The target is a SapC family protein from Alteromonadales.

Target sequence: MSNYKALDCVTHQTLKVRNQYGKEFGDNINQVLVFPTEFESLHREYPIFFRHSATAGYYAVCILGFDKSENLFLDNTHWAARYIPAMSMRGPFALQLITNTSDQHTMADPIVMVDIDDARISSEIGEPVFKTHGGYTPYFEQIMQAMQRIHVGSHSAGDFFAMLTKFDLIEPVEIAVNLGQMGTCSMANLFTISRERLAALGAEELHELNGLGLLEHCFAVVSSAGNIAHLVNMKMHSSHSPKL

Starting nanobody, numbered sequentially along the chain: EVQLVESGGGLVQAGDSLRLSCTASGRTLSNAFVAWFRQAPGKEREFVSVINPSDGATDYADSVRGRFSISADSAKNTVYLQMNSLKPEDTAVYYCAVSQPTYGVPGYDERDYFHWGQGTQVTVSS

Predicted complex (target, then binder):
Amino acid sequence: MSNYKALDCVTHQTLKVRNQYGKEFGDNINQVLVFPTEFESLHREYPIFFRHSATAGYYAVCILGFDKSENLFLDNTHWAARYIPAMSMRGPFALQLITNTSDQHTMADPIVMVDIDDARISSEIGEPVFKTHGGYTPYFEQIMQAMQRIHVGSHSAGDFFAMLTKFDLIEPVEIAVNLGQMGTCSMANLFTISRERLAALGAEELHELNGLGLLEHCFAVVSSAGNIAHLVNMKMHSSHSPKL
Amino acid sequence: EVQLVESGGGLVQAGDSLRLSCTASGRTLSNAFVAWFRQAPGKEREFVSVINPSDGATDYADSVRGRFSISADSAKNTVYLQMNSLKPEDTAVYYCAVSQPTYGVPGYDERDYFHWGQGTQVTVSS
């Protein structure tokens, strides 16, 4: 059960965070929510696909594994990748928007929240959040950057999916892979960008997508699909050489 | 300070109905996802239902779809879970939760929720 409190330099002066990943921290998940602000980094190592929900519409995920609770990037306490998705990187921290229902023009600065009951939290072990004389540590500046990617990215995701829908670029897809002696795996209820429709866009459509900075995200998503083969290779090697 | 209070749990027989309520204070529910999760003894918490009170959109776990109904009353700052045709498998502590603002959050993952109620027990005997 989470217990979020506003991060405070007096109350949490000695707060430390275990900069680690693993099942004990809830990182044993086969996909994670991702945002357009991180597609450039993600597409080099992760397959990016879309899902649809009745309450949120389209949203982007990167695939971490095929089976439920499988994260192929976890190696003991280490996330074995050059880029860690922001929703995982933030650890026990989140941004909260303060909204005043009586003031429709309020765009208050986000408040930094910390889950004080998170397994990563300690007063003894880990990376400090605050410097001795005040201000954030370099470690926490990286966490702030991850949270900023989520904050900015969540706003731009709406525009991104609206444009993909306007130009009819979204198509359903099922991932089906052959794992040799382990059989086959499939992942359903996914969506991607149609390569054919993307290639068929006219000058005006391309200009609009590019003018909004969205065209590069489209190609990152399309290019990312090749990473499925990398995940297959990781899964097959993991079962032949299990880590104890 | 945001507080969520669940009520309406109890002991019932299979086939009965219950209505759970979740009332918020310190925050308006109209601009966030509001969800119900449940945890059976010895099991992990699982998603039950979610509502976006701003547009009334709802979704349900497959195990409860067609039997449970989620709704909101913005005037009372309250979300309801109507549970019909209850089964022994529905026995759990039911938790109400509120997400961060609704931008880009899918609503199904408990990691997306940061304010939680204390829970209300639902027990369904056979």

All structures and binding changes here are a computational model's predictions, not experimental observations.

## Candidate 1

What happens when the binder takes T28N in CDR1 and R111N in CDR3?

Predicted binding is much weaker, and the starting design remains the incumbent. Binder T28 only grazed target T101, while binder R111 hydrogen-bonded to the backbone of target M87. The candidate has no reliable pose. Asparagine may lack arginine's reach, but either edit could be responsible.

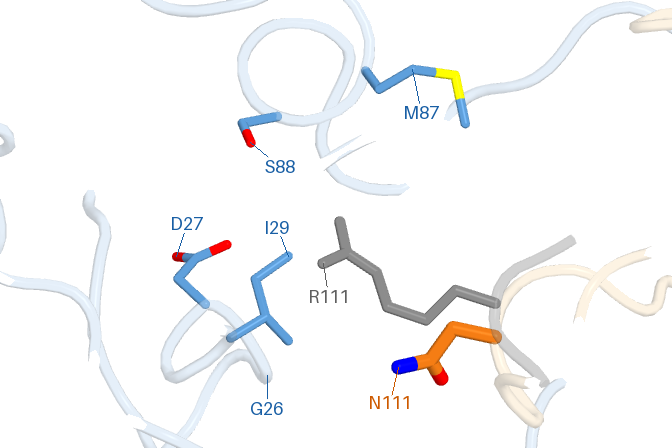
R111N near target G26, D27, I29, M87 and S88, with the old side chain gray, the new one orange and target residues blue. In every panel, a dashed line is a polar contact in that particular model; the discussion ignores those that don't recur across predictions.

## Candidate 2

How does T28I in CDR1 fare alongside Y113Q in CDR3?

The pair scores above the starting design and becomes the incumbent. Binder I28 makes no lasting contact, but Q113 hydrogen-bonds through its backbone to target S2, where the tyrosine merely brushed S2 and Y4. The pose shifts: binder Q100, V105 and E110 engage target L97, Y59 and S2 respectively, while binder Y103 and P106 give up contacts. The credit cannot be divided between the edits.

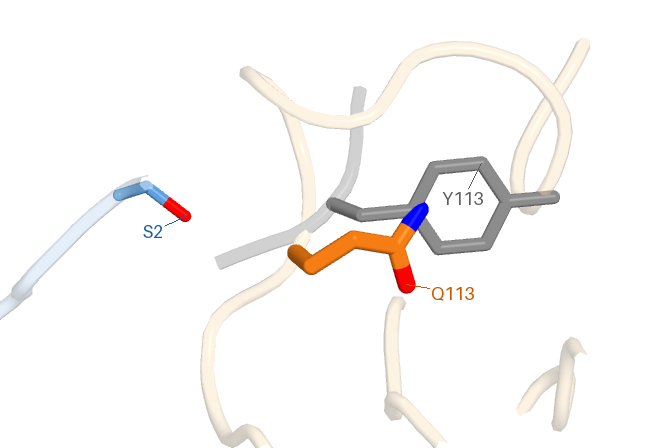
Y113Q beside target S2.

## Candidate 3

What does a negative charge in CDR3, through T102D, do?

It is expected to hurt badly, so threonine stays. The backbone of binder T102 hydrogen-bonded to target S154, and with aspartate the model finds no convincing pose. Since aspartate could make the same backbone bond, the cost may lie in taking a charge out of water or losing threonine's branched shape.

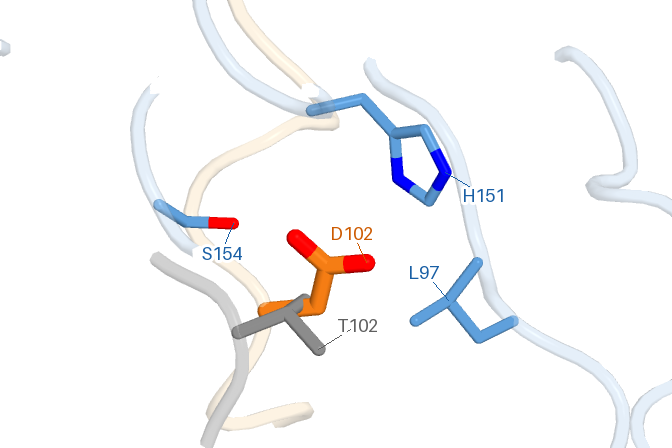
T102D laid onto the earlier pose, near target L97, H151 and S154.

## Candidate 4

How does the binder respond to F114P in CDR3?

Predicted binding is much stronger, and this candidate is the new incumbent. Binder F114 lay against target Y4, A94, Q96 and M113, whereas proline keeps only Y4. As the pose shifts, binder V50 meets target T55 and binder V105 meets target L33, while binder Y95, Q100 and Y103 lose their packing with target M1, Q96 and I150 respectively. Proline restricts the backbone, which may hold CDR3 in a shape that fits better overall.

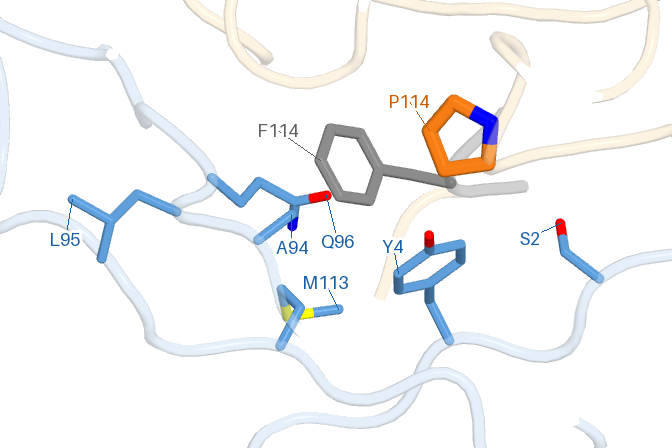
F114P with target S2, Y4, A94, L95, Q96 and M113.

## Candidate 5

What comes of adding a hydroxyl in CDR1 with F33Y?

The candidate scores below the incumbent and is dropped. Binder F33 rested on target T55 and A56, but tyrosine holds only T55. Binder Y108 gains a hydrogen bond to target T55, which does not make up the difference. The patch seems to suit a plain nonpolar ring.

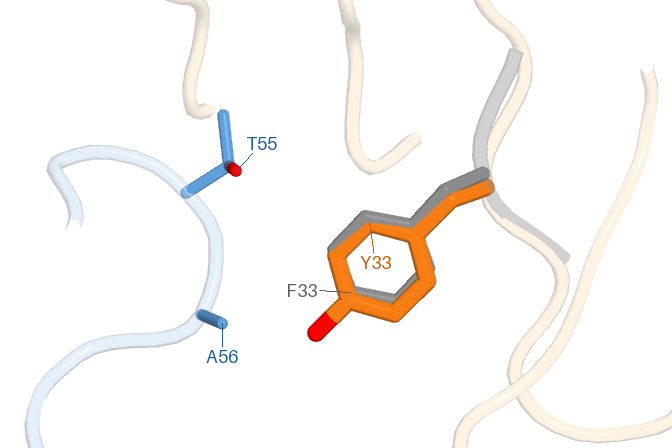
F33Y beside target T55 and A56.

## Candidate 6

What is the effect of P106S in CDR3?

The binder is far less likely to bind, by the model, so proline is kept. Binder P106 had no persistent target contact in the incumbent, yet serine leaves no reliable pose. Contacts do not explain this, though a looser backbone could misplace binder V105, which lies against target L33 and Y59.

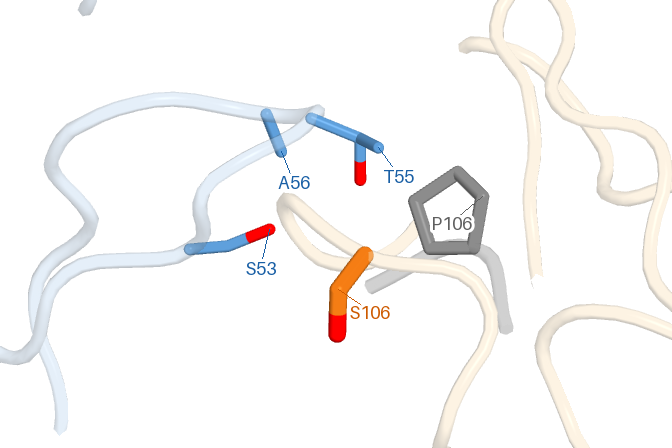
P106S laid onto the earlier pose, near target S53, T55 and A56.

## Candidate 7

Where does P114L in CDR3 leave the design?

It scores far below the incumbent. Binder P114 sat against target Y4, and the leucine version cannot be placed with confidence. With both phenylalanine and leucine trailing proline, backbone shape probably matters more here than hydrophobic bulk.

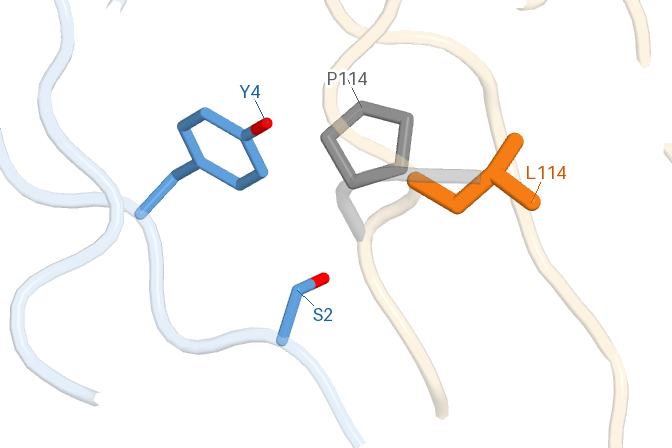
P114L laid onto the earlier pose, near target S2 and Y4.

## Candidate 8

What does a proline in CDR1, from S30P, bring?

The edit is predicted to be very harmful and is discarded. Binder S30 packed against target L97 and shared a backbone-to-backbone hydrogen bond with it, but P30 has no stable contact. Proline lacks a backbone NH and limits backbone angles, either of which could spoil the pairing. Binder V105 also leaves target L33, and new contacts from binder Y103, G104 and P106 do not compensate.

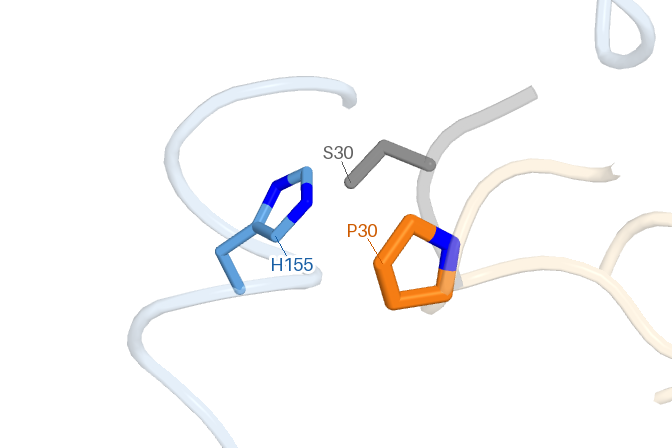
S30P near target H155, with the old binder laid onto the new pose.

## Candidate 9

How much does trimming one carbon with I28V in CDR1 matter?

It is expected to hurt greatly, so isoleucine stays. In the current pose, binder I28 forms a backbone-to-backbone hydrogen bond with target T99, which valine only grazes. Valine has the same backbone atoms, so the effect is presumably indirect, with the larger side chain helping to position the loop.

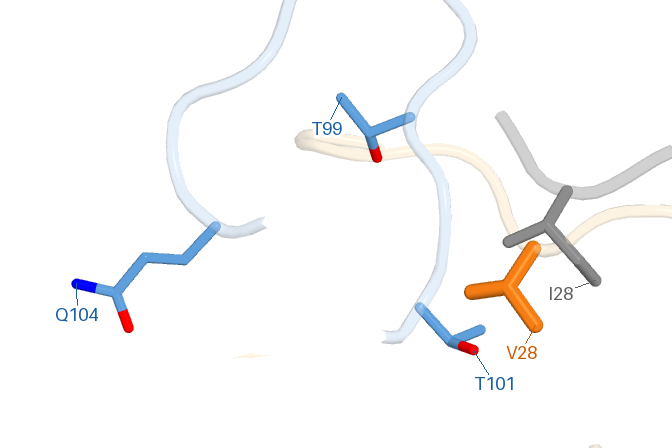
I28V with target T99, T101 and Q104.

## Candidate 10

What follows from stiffening CDR3 with G107P?

Predicted binding is far weaker, and glycine is retained. Binder G107 had no regular contact with the target, and the candidate has no trustworthy pose. Lost contacts offer no explanation, but glycine may allow a turn that proline cannot make.

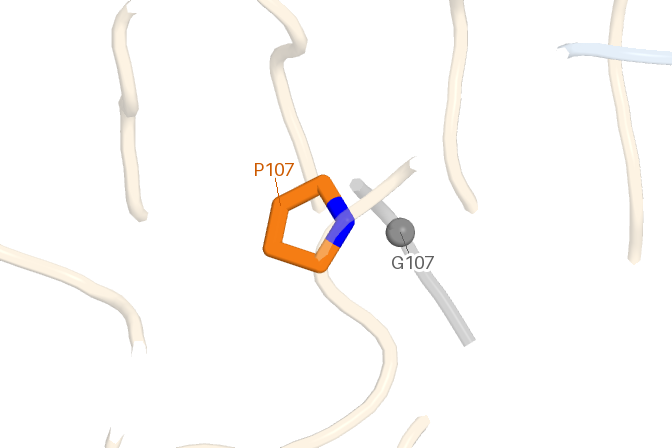
G107P, with no target residue close enough to be drawn.

## Candidate 11

How do L29S in CDR1 and P114L in CDR3 do together?

They score well below the incumbent, and neither is kept. The pose shifts, and binder position 29 trades target Q96 for L97. Binder L114 touches target Y4 and Q96, where proline touched only Y4. P114L already scored poorly alone, so this says little about serine, except that it brings no rescue.

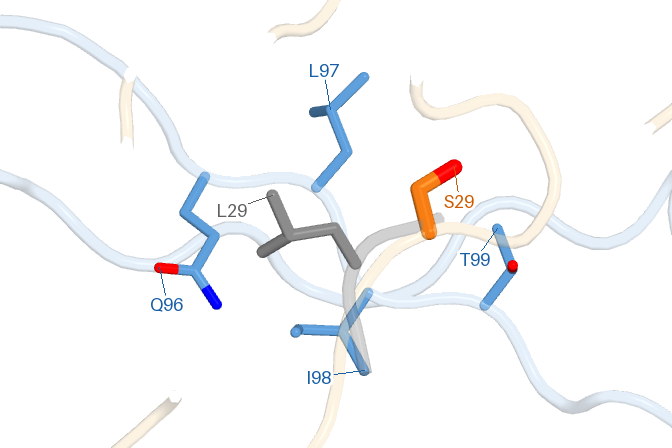
L29S with target Q96, L97, I98 and T99.

## Candidate 12

What if F33L replaces the CDR1 ring with a branched side chain?

By the model, the candidate is much less likely to bind, so phenylalanine stays. Like tyrosine, leucine keeps target T55 and loses A56, and a new hydrogen bond from binder W116 to target S2 does not offset this. Being nonpolar seems insufficient without phenylalanine's flat, broad shape.

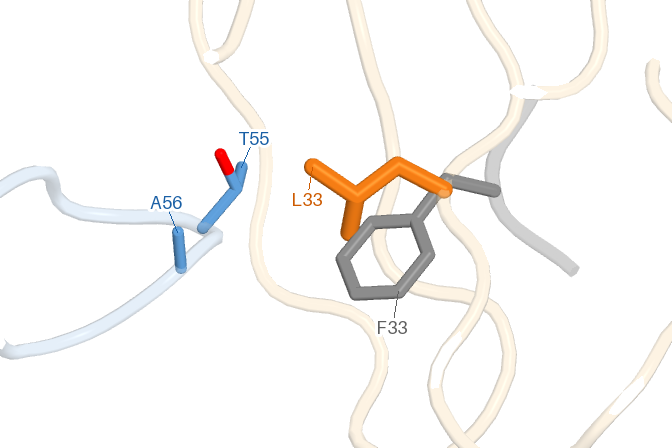
F33L beside target T55 and A56.

## Candidate 13

What results from combining S30G in CDR1 with Y108I in CDR3?

The combination is predicted to be very harmful and is set aside. Binder G30 loses serine's hold on target L97, and binder I108 loses tyrosine's hydrogen bond and packing with target S53. Binder D59 and V105 also lose contacts. Gains elsewhere, including a salt bridge from binder D112 to target R90, fall short. Neither edit can be singled out.

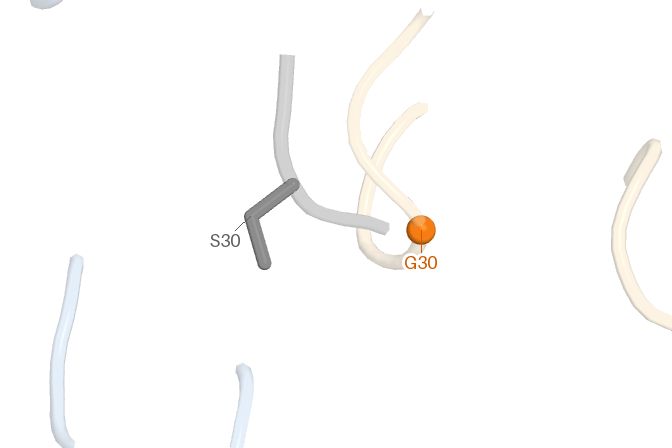
S30G with the old binder laid onto the new pose and no target residue close enough to be drawn.

## Candidate 14

How does a positive charge from Y108R in CDR3 fare?

Predicted binding is much weaker, and the incumbent stands. Binder Y108 both hydrogen-bonded to and leaned on target S53, while arginine finds no steady partner. Binder V105 leaves target L33 and Y59, although binder D112 again pairs with target R90. Tyrosine's rigid ring and hydroxyl may anchor this stretch in a way flexible arginine cannot.

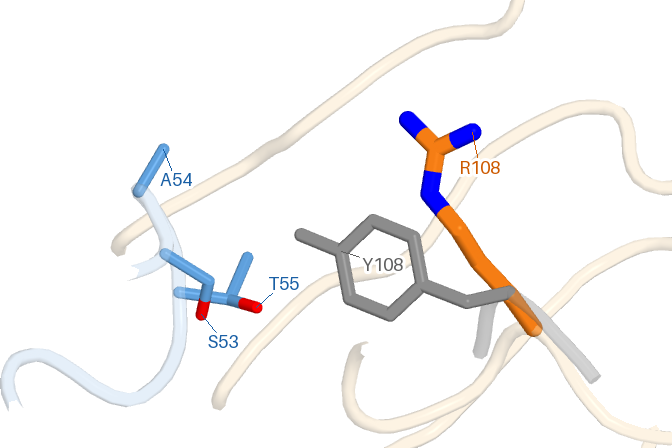
Y108R near target S53, A54 and T55.

## Candidate 15

What happens when T58N in CDR2 accompanies Y108I in CDR3?

The pair scores far below the incumbent and is not adopted. Binder T58 only skimmed target A54 and T55, whereas binder Y108 was bonded to target S53, and now no dependable pose emerges. Losing tyrosine fits the other results at position 108, but T58N may contribute.

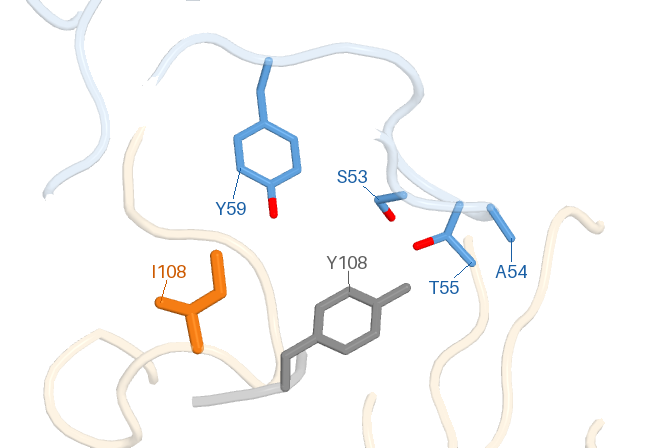
Y108I laid onto the earlier pose, near target S53, A54, T55 and Y59.

## Candidate 16

What do R111K and Q113L, both in CDR3, do to the design?

Together they are expected to hurt severely, so neither is carried forward. Binder R111 hydrogen-bonded to the backbone of target G26, and the backbone of binder Q113 to target S2. Neither replacement keeps a stable contact, the pose moves, and binder D59 leaves target A54. Keeping the positive charge is not enough in this pairing, though the edits' separate effects are unknown.

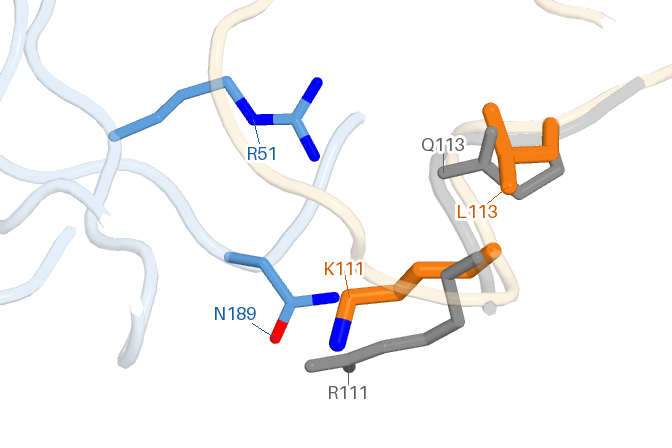
R111K and Q113L near target R51 and N189, with the old binder laid onto the new pose.

## What the target wants

The best design is candidate 4, which carries T28I, Y113Q and F114P and has much stronger predicted binding than the start.

Final sequence: EVQLVESGGGLVQAGDSLRLSCTASGRILSNAFVAWFRQAPGKEREFVSVINPSDGATDYADSVRGRFSISADSAKNTVYLQMNSLKPEDTAVYYCAVSQPTYGVPGYDERDQPHWGQGTQVTVSS

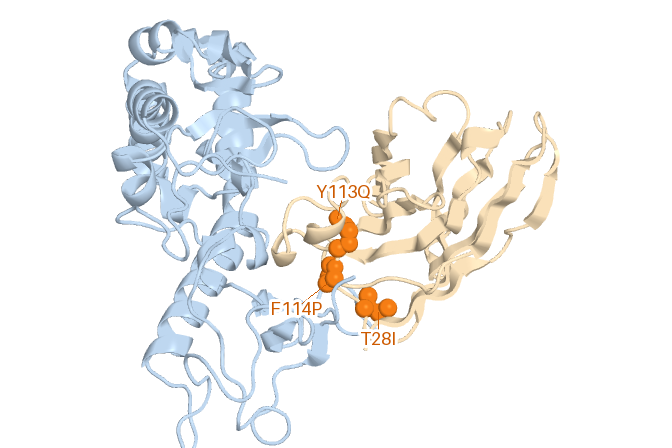
The final complex, with the target pale blue, the binder pale orange and side chains that differ from the start as orange spheres.

The predictions favor a CDR1 that pairs its backbone with target L97 and T99, using serine at binder position 30 and isoleucine at 28. They also favor a plain aromatic ring at binder 33, over target T55 and A56.

In CDR3, they favor uncharged threonine at 102, which reaches target R90, L95 and L97 in the final pose, tyrosine at 108 for target S53, and proline at 114 against target Y4. Binder R111 and Q113 add hydrogen bonds to target G26 and S2, though neither was edited alone. Binder Y103, against target Y4, A94 and Q96, and binder V105, against target L33 and Y59, supply packing but were never varied.

The model argues against a negative charge at binder 102, proline at 30 or 107, and replacing the prolines at 106 and 114. Even residues with little direct contact appear to shape the loops, so the predictions favor preserving that shape over collecting extra contacts.